A nanobody against an anti-sigma factor antagonist

The target was an anti-sigma factor antagonist from Streptomycetaceae, and the binder was a nanobody of 126 residues. All structures and outcomes described here were computed, not measured, and remain unverified predictions.

Target sequence: MSPYLRTRTIDGCVVAELSGEIDIVAAMEITPPLDALTRAPGPGLVVDLEPVDFIDCSGLSVLCRVRSRVRGNGGQVQFVCSRPPTLKVLRATGLLNAFRPVPSVYEALARIGRP

Starting design: QVQLVESGGGLVQAGGSLRLSCAASGLTFSDYLMAWFRRAPGKEREFVAAILDALDRTYYADSVKGRFTISRDHAKNTVSLQMNSLRPEDTAVYYCAAFRVPVIGGSVFLLDDYYWGQGTRVTVSA

Structure prediction before any mutation:
């Protein structure tokens, strides 16, 4: 079990919760299980970034990979983030508009299935 | 085509040593983070050690720091894992992995495609 990734199912959607410092070691550990989650179409995926303490370009690359794979399968992905340091990284790297994070898992689940 | 073939597994008594080797073909180390993972019976695969050739950096799981050493040999295109002071909890199938890391801005790493070997079994008896 990776200390950086936990998964659970809520209302048929998978919630992938990232935790801690998401650097190259974490990115390497979480990519294979995230690829497994995104290999086939599903009802929706929530990526919860609230427990993330730090994320760098390696971690952001994993998030972009997840988004690309889910969208390539015609699925929906929603990102959860309300913490200012993490939002600042997303803004600085130009990912805020692509990820459009919401402040809670509840709001992310509500968005899945809405145009 | 990238291929990774592990060797060097076997049975060893606790306190002993073993050296694993991973022969890589279809890649150059400068583009890759080379790693060892392991899967113990009934458990999920876990990170053991990695070497980032481009920056000459090594990484270790806390459980193996000071006991295991990762290295590479560019001439043979191999990555090795020297395992010392082995314990029964080190018993696992050990996998070589290669994670393609395009270098952008020197210290920034992006994960892309990755590959696994078939694994080599290590058994550490009490």
């Amino acid at each position: 079990m990776s200390p950086y990734l936990r998964t659970r199912t809520i209302d048929g959607c998978v919630v992938a919760e990232l935790s801690g410092e998401i650097d190259i070691v974490a990115a390497m550990e979480i990519t294979p299980p995230l690829d497994a989650l995104t290999r086939a179409p599903g009802p929706g995926l929530v990526v919860d970034l609230e427990p993330v303490d730090f994320i760098d370009c390696s971690g952001l690359s994993v998030l972009c990979r997840v988004r690309s794979r889910v969208r390539g399968n015609g699925g929906q992905v929603q990102f959860v983030c309300s913490r200012p340091p993490t939002l600042k990284v997303l803004r600085a790297t130009g990912l805020l508009n692509a990820f459009r994070p919401v402040p809670s898992v509840y709001e992310a689940l509500a968005r899945i299935g809405r145009p | 085509q990238v291929q990774l073939v592990e060797s060097g597994g076997g049975l060893v008594q606790a306190g002993g040593s073993l050296r694993l080797s991973c022969a890589a073909s279809g890649l150059t180390f400068s583009d890759y983070l080379m790693a060892w993972f392991r899967r113990a019976p009934g458990k999920e695969r876990e990170f053991v050690a990695a070497i980032l050739d481009a920056l000459d950096r090594t990484y270790y799981a806390d459980s193996v720091k000071g006991r295991f050493t990762i290295s590479r040999d560019h001439a043979k295109n191999t990555v090795s894992l020297q395992m010392n002071s082995l314990r029964p909890e080190d018993t696992a199938v050990y996998y070589c992995a290669a994670f393609r890391v395009p270098v952008i801005g020197g210290s920034v790493f992006l994960l892309d495609d990755y590959y696994w070997g078939q694994g080599t079994r290590v058994t550490v008896s009490a």

Residues were numbered sequentially along each chain, not by an antibody convention. The starting design sat mainly on a helical stretch of the target running from Ile24 to Asp35. Target Met28 lay at the centre, surrounded by the binder's Leu33 (CDR1), Ala50 (CDR2), Phe99 (CDR3) and framework residues Phe37 and Phe47. On one side, binder Tyr59 covered target Ile24 and Val25. On the other, binder Tyr114 lay across target Thr31, Pro32 and Asp35, with binder Trp116 also against Pro32. At the margins, binder Glu44 met target Met1, and binder Asp112 made a backbone hydrogen bond to target Arg65, in a second helical stretch.

Each mutant was made from, and compared with, the best design up to that point, called the parent sequence.

Mutant 1. Taken alone, F109S gave a binder predicted to hold the target less tightly than the parent sequence. Phe109, in the binder's CDR3, had only grazed target Cys57, Ser58 and Ser61, yet with serine in its place the nanobody could not be positioned reliably. The large nonpolar ring may have covered the edge of the interface or supported its own loop, neither of which a small polar side chain would do well.

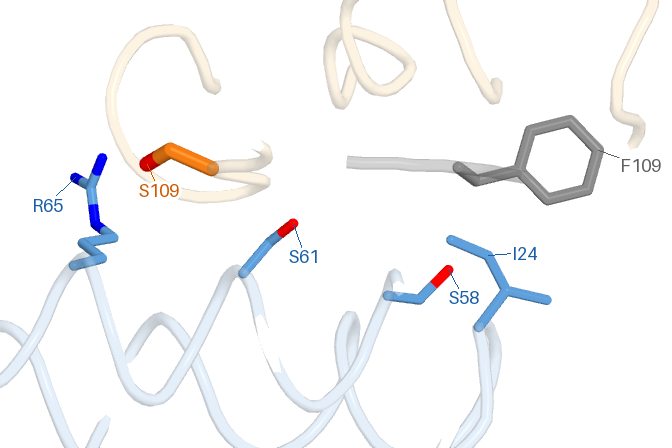
F109S laid onto the parent's pose, with the old side chain in gray, the new one in orange and target Ile24, Ser58, Ser61 and Arg65 in blue. In every panel, a dashed line is a polar contact in that particular model; a bond that most other predictions lack is treated as absent in the text.

Mutant 2. Taken as a pair, L33S/Y114K appeared in the model to disfavor binding. Binder Leu33 had rested against target Ile24 and Met28, while binder Tyr114 had covered target Thr31 and Pro32 and hydrogen-bonded to Asp35. The mutant yielded no dependable complex. Serine offers little nonpolar surface, and lysine, although it could in principle pair with an aspartate, lacks a flat ring to lay over a proline. Either loss could have been responsible.

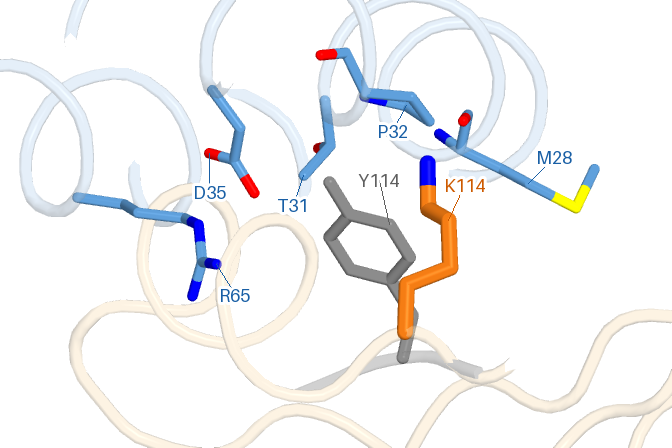
Y114K laid onto the parent's pose, with target Met28, Thr31, Pro32, Asp35 and Arg65.

Mutant 3. For F99E, the predicted consequence was that binding worsened. Phe99 of the binder's CDR3 had formed part of the nonpolar enclosure around target Met28, and with glutamate there the binding geometry became uncertain. A carboxylate is costly to remove from water, and a methionine offers no countercharge, which probably explained the result.

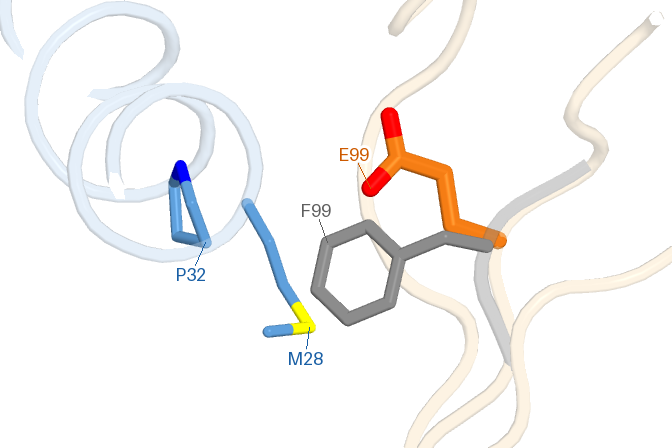
F99E laid onto the parent's pose, with target Met28 and Pro32.

Mutant 4. When L33N/A50G was evaluated, it was computed to bind more weakly than the parent sequence. Binder Leu33 and Ala50 had both touched target Met28, and the leucine had reached Ile24 too. No trustworthy arrangement emerged for the mutant. Asparagine brought a polar amide to a greasy patch, while glycine removed a methyl group and may have loosened the backbone, but this mutant could not separate the effects.

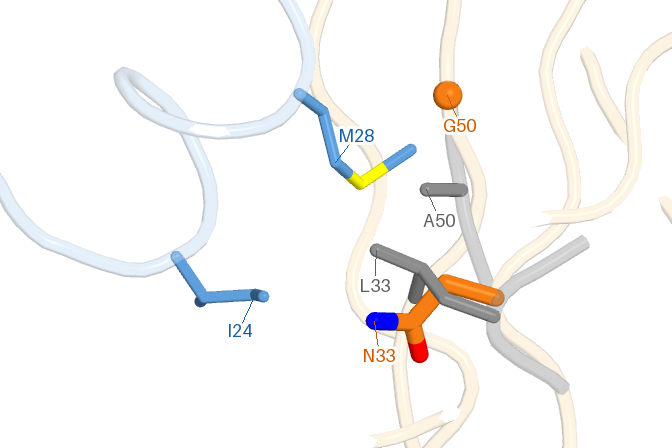
L33N/A50G, with target Ile24 and Met28.

Mutant 5. The L33N mutant was expected to lose affinity for the target. Binder Ala50 was intact this time, yet the complex again could not be modelled with confidence, so the asparagine was sufficient for a loss. Since asparagine is not much smaller than leucine, its polarity next to target Ile24 and Met28 was the likelier cause.

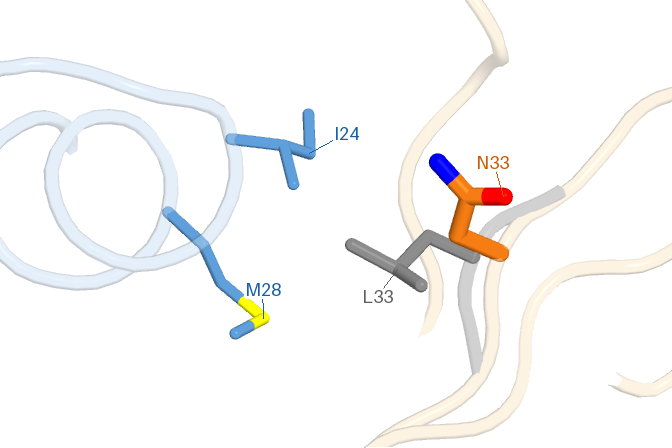
L33N laid onto the parent's pose, with target Ile24 and Met28.

Mutant 6. Taken alone, F109N was predicted to make the nanobody bind less tightly than the parent sequence. The light contacts of binder Phe109 with target Cys57, Ser58 and Ser61 gave way to an ill-defined complex. Asparagine thus fared as serine had, which suggested that the position needed bulk or nonpolar character, even facing target serines.

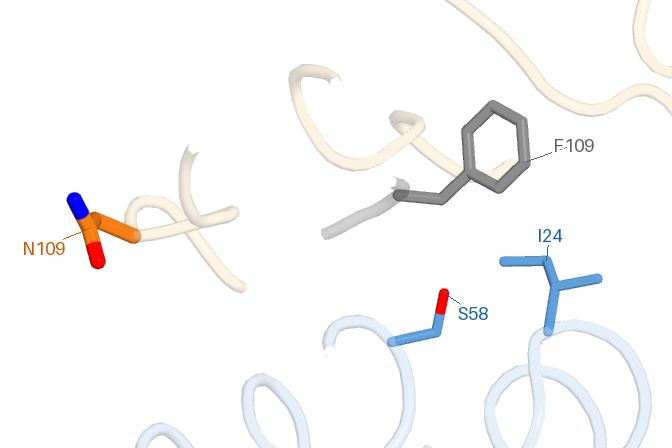
F109N laid onto the parent's pose, with target Ile24 and Ser58.

Mutant 7. On its own, A35F appeared to disfavor modelled binding. Binder Ala35, at the end of CDR1, had been just within reach of target Met28. A phenyl ring might have extended that contact, but no clear binding mode was found. The alanine probably occupied a space too small for a ring, among the other binder side chains gathered around the methionine.

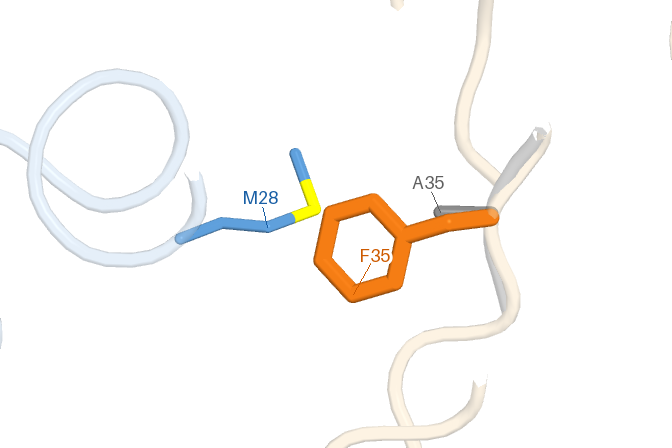
A35F laid onto the parent's pose, with target Met28.

Mutant 8. In the case of A50W/L110N, predicted binding worsened. Binder Ala50 had sat against target Met28, and Leu110 of CDR3 had brushed target Ser61. The mutant's placement on the target was unresolved. Tryptophan may have overfilled the space beside the methionine, or asparagine may have deprived the loop of useful nonpolar surface, and neither change was tested separately.

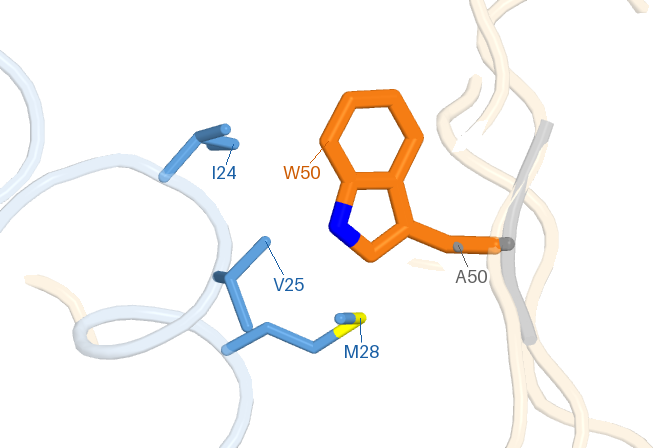
A50W laid onto the parent's pose, with target Ile24, Val25 and Met28.

Mutant 9. On evaluation, Y59I/F109L was computed to bind more weakly than the parent sequence. Tyr59 of the binder's CDR2 had spanned target Ile24 and Val25, while Phe109 had skimmed the target's second helical stretch. Both replacements were hydrophobic, but they gave no reliable complex. The reach or flat shape of at least one of the rings therefore seemed to matter.

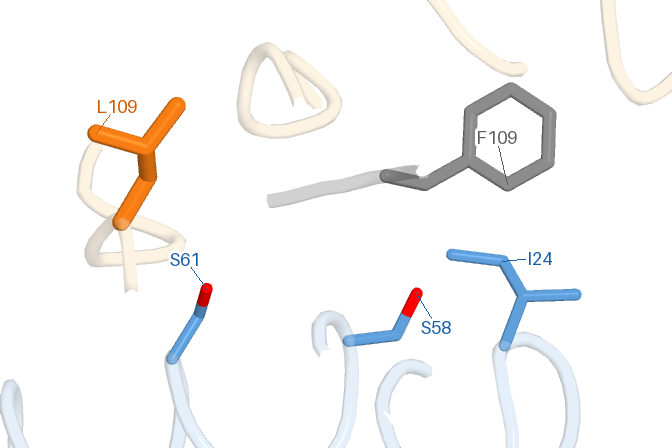
F109L laid onto the parent's pose, with target Ile24, Ser58 and Ser61.

Mutant 10. The L33M/F109L mutant was expected to lose affinity. Methionine offered target Ile24 and Met28 a longer, more flexible partner than binder Leu33, and leucine again replaced the ring near target Ser58. The modelled complex was too uncertain to show new contacts. F109L had now appeared in two unfavorable pairs, which cast suspicion on it without isolating it.

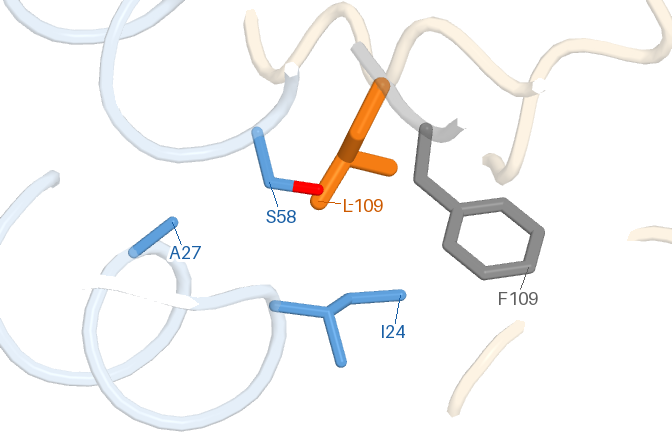
F109L, with target Ile24, Ala27 and Ser58.

Mutant 11. Taken together, L33T/Y114R gave a binder predicted to hold the target less tightly than the parent sequence. It had no well-defined position on the target. Threonine introduced a hydroxyl where binder Leu33 had met target Ile24 and Met28. Arginine might have paired with target Asp35, but it gave up the tyrosine's ring over Thr31 and Pro32 and brought positive charge toward target Arg65. Either change could have accounted for the loss.

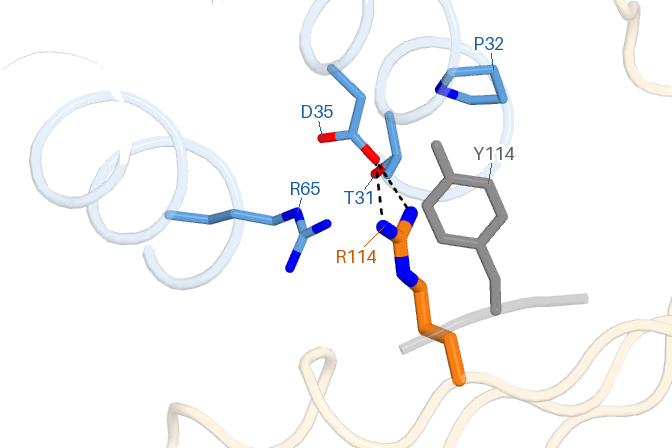
Y114R, with target Thr31, Pro32, Asp35 and Arg65.

Mutant 12. Taken on its own, L33V appeared to favor binding strongly in the model. Binder Val33 touched target Ile24 and Met28 just as leucine had, so the contacts did not explain so large a gain. A shorter, conformationally restricted side chain may have fitted the patch with less strain, while remaining wholly nonpolar, unlike the similarly shaped threonine. L33V was carried forward into the parent sequence.

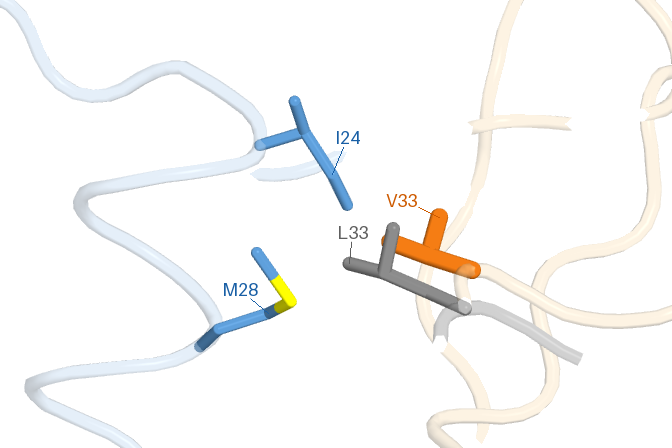
L33V, with target Ile24 and Met28.

Mutant 13. For R100P, the predicted consequence was that binding worsened greatly. Arg100 of the binder's CDR3 had made no persistent contact with the target, yet the proline mutant could not be placed with any assurance. The effect was presumably indirect. Proline restricts the backbone and removes an amide hydrogen, and in this loop sequence it may have disturbed neighbors such as binder Phe99.

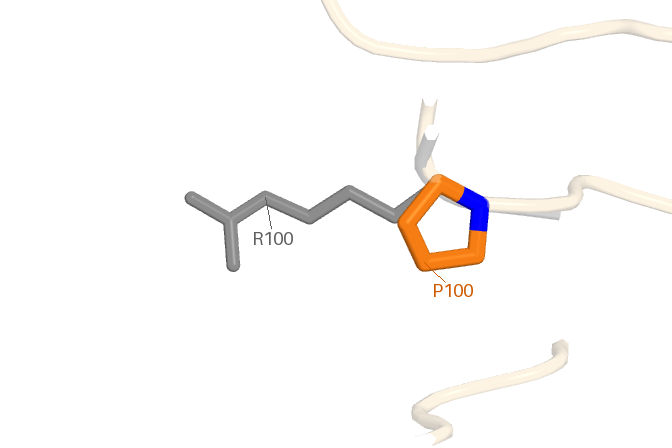
R100P laid onto the parent's pose, with no target residue close enough to be drawn.

Mutant 14. When S107T was evaluated, it was computed to bind about as strongly as the parent sequence. Ser107 of the binder's CDR3 had leaned on target Cys57, whereas threonine kept no consistent contact. That interaction apparently contributed little, and the serine was retained.

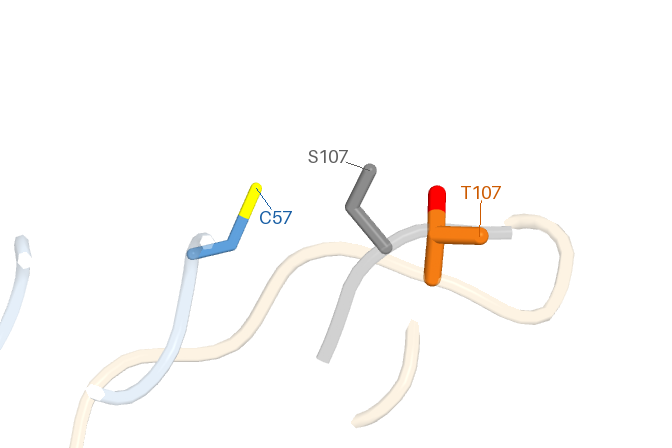
S107T, with target Cys57.

Mutant 15. The R100P/P102D mutant was expected to gain a great deal of affinity. Neither CDR3 position engaged the target steadily, before or after, so direct contacts offered no explanation. The proline that had been so costly alone was part of a large improvement once binder Pro102 became aspartate. Moving a proline along the loop may have favored a useful shape that prolines at both positions prevented. P102D was not tried alone, and both changes were carried forward.

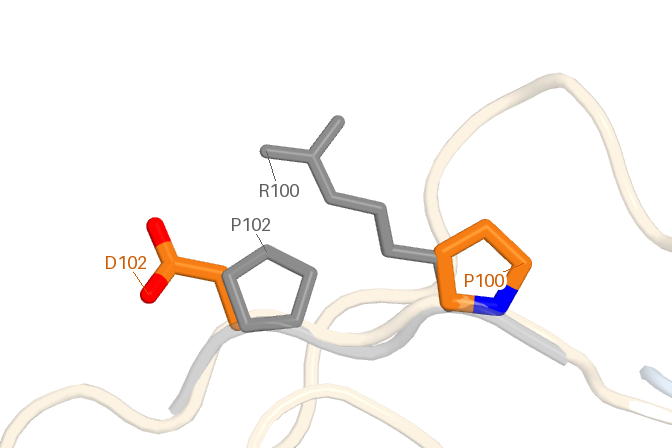
R100P/P102D, with no target residue close enough to be drawn.

Mutant 16. Taken alone, Y59V was predicted to make the nanobody bind less tightly than the parent sequence. Binder Tyr59 had covered both target Ile24 and Val25, but valine reached only Val25. A backbone hydrogen bond appeared between binder Asp112 and target Arg65 without making up the difference. The small side chain was probably too short to span the patch, a reading consistent with the earlier pair containing Y59I.

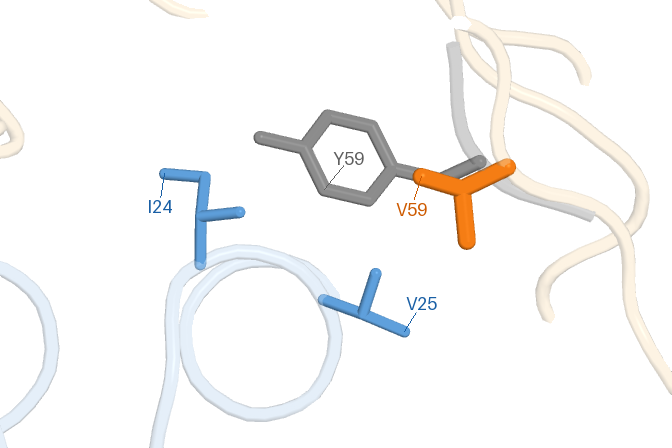
Y59V, with target Ile24 and Val25.

The best design overall was mutant 15, which carried L33V/R100P/P102D. It was predicted to bind far better than the starting design, and its interface was modelled with confidence.

Final design: QVQLVESGGGLVQAGGSLRLSCAASGLTFSDYVMAWFRRAPGKEREFVAAILDALDRTYYADSVKGRFTISRDHAKNTVSLQMNSLRPEDTAVYYCAAFPVDVIGGSVFLLDDYYWGQGTRVTVSA

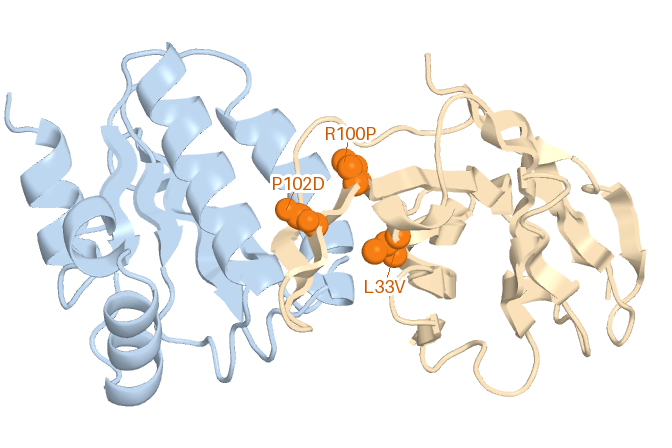
The whole final complex, with the target in pale blue, the binder in pale orange and the side chains of L33V/R100P/P102D as orange spheres.

For this target, the predictions favored a close-fitting nonpolar enclosure around Met28, supplied by binder Val33, Phe37, Phe47 and Phe99, with a compact hydrocarbon side chain at position 33. They favored keeping an aromatic ring on either flank: binder Tyr59 across target Ile24 and Val25, and binder Tyr114 over target Thr31 and Pro32 with a hydrogen bond to Asp35, although Tyr114 was only ever replaced alongside another change.

The second helical stretch was held by CDR3. In the final model, binder Ser107 and Phe109 lay against target Cys57, and the backbones of binder Val108 and target Ser58 were hydrogen-bonded. Binder Leu110 touched target Ala27 and made a backbone hydrogen bond to Ser61, while binder Asp112 formed a salt bridge with target Arg65. Within this loop, the predictions favored phenylalanine at 109 and, away from the interface, Pro100 together with Asp102. They argued against polar or charged side chains at binder positions 33, 99 and 109, a bulky ring at 35 and possibly 50, a short side chain at 59, and a proline at 100 while Pro102 remained.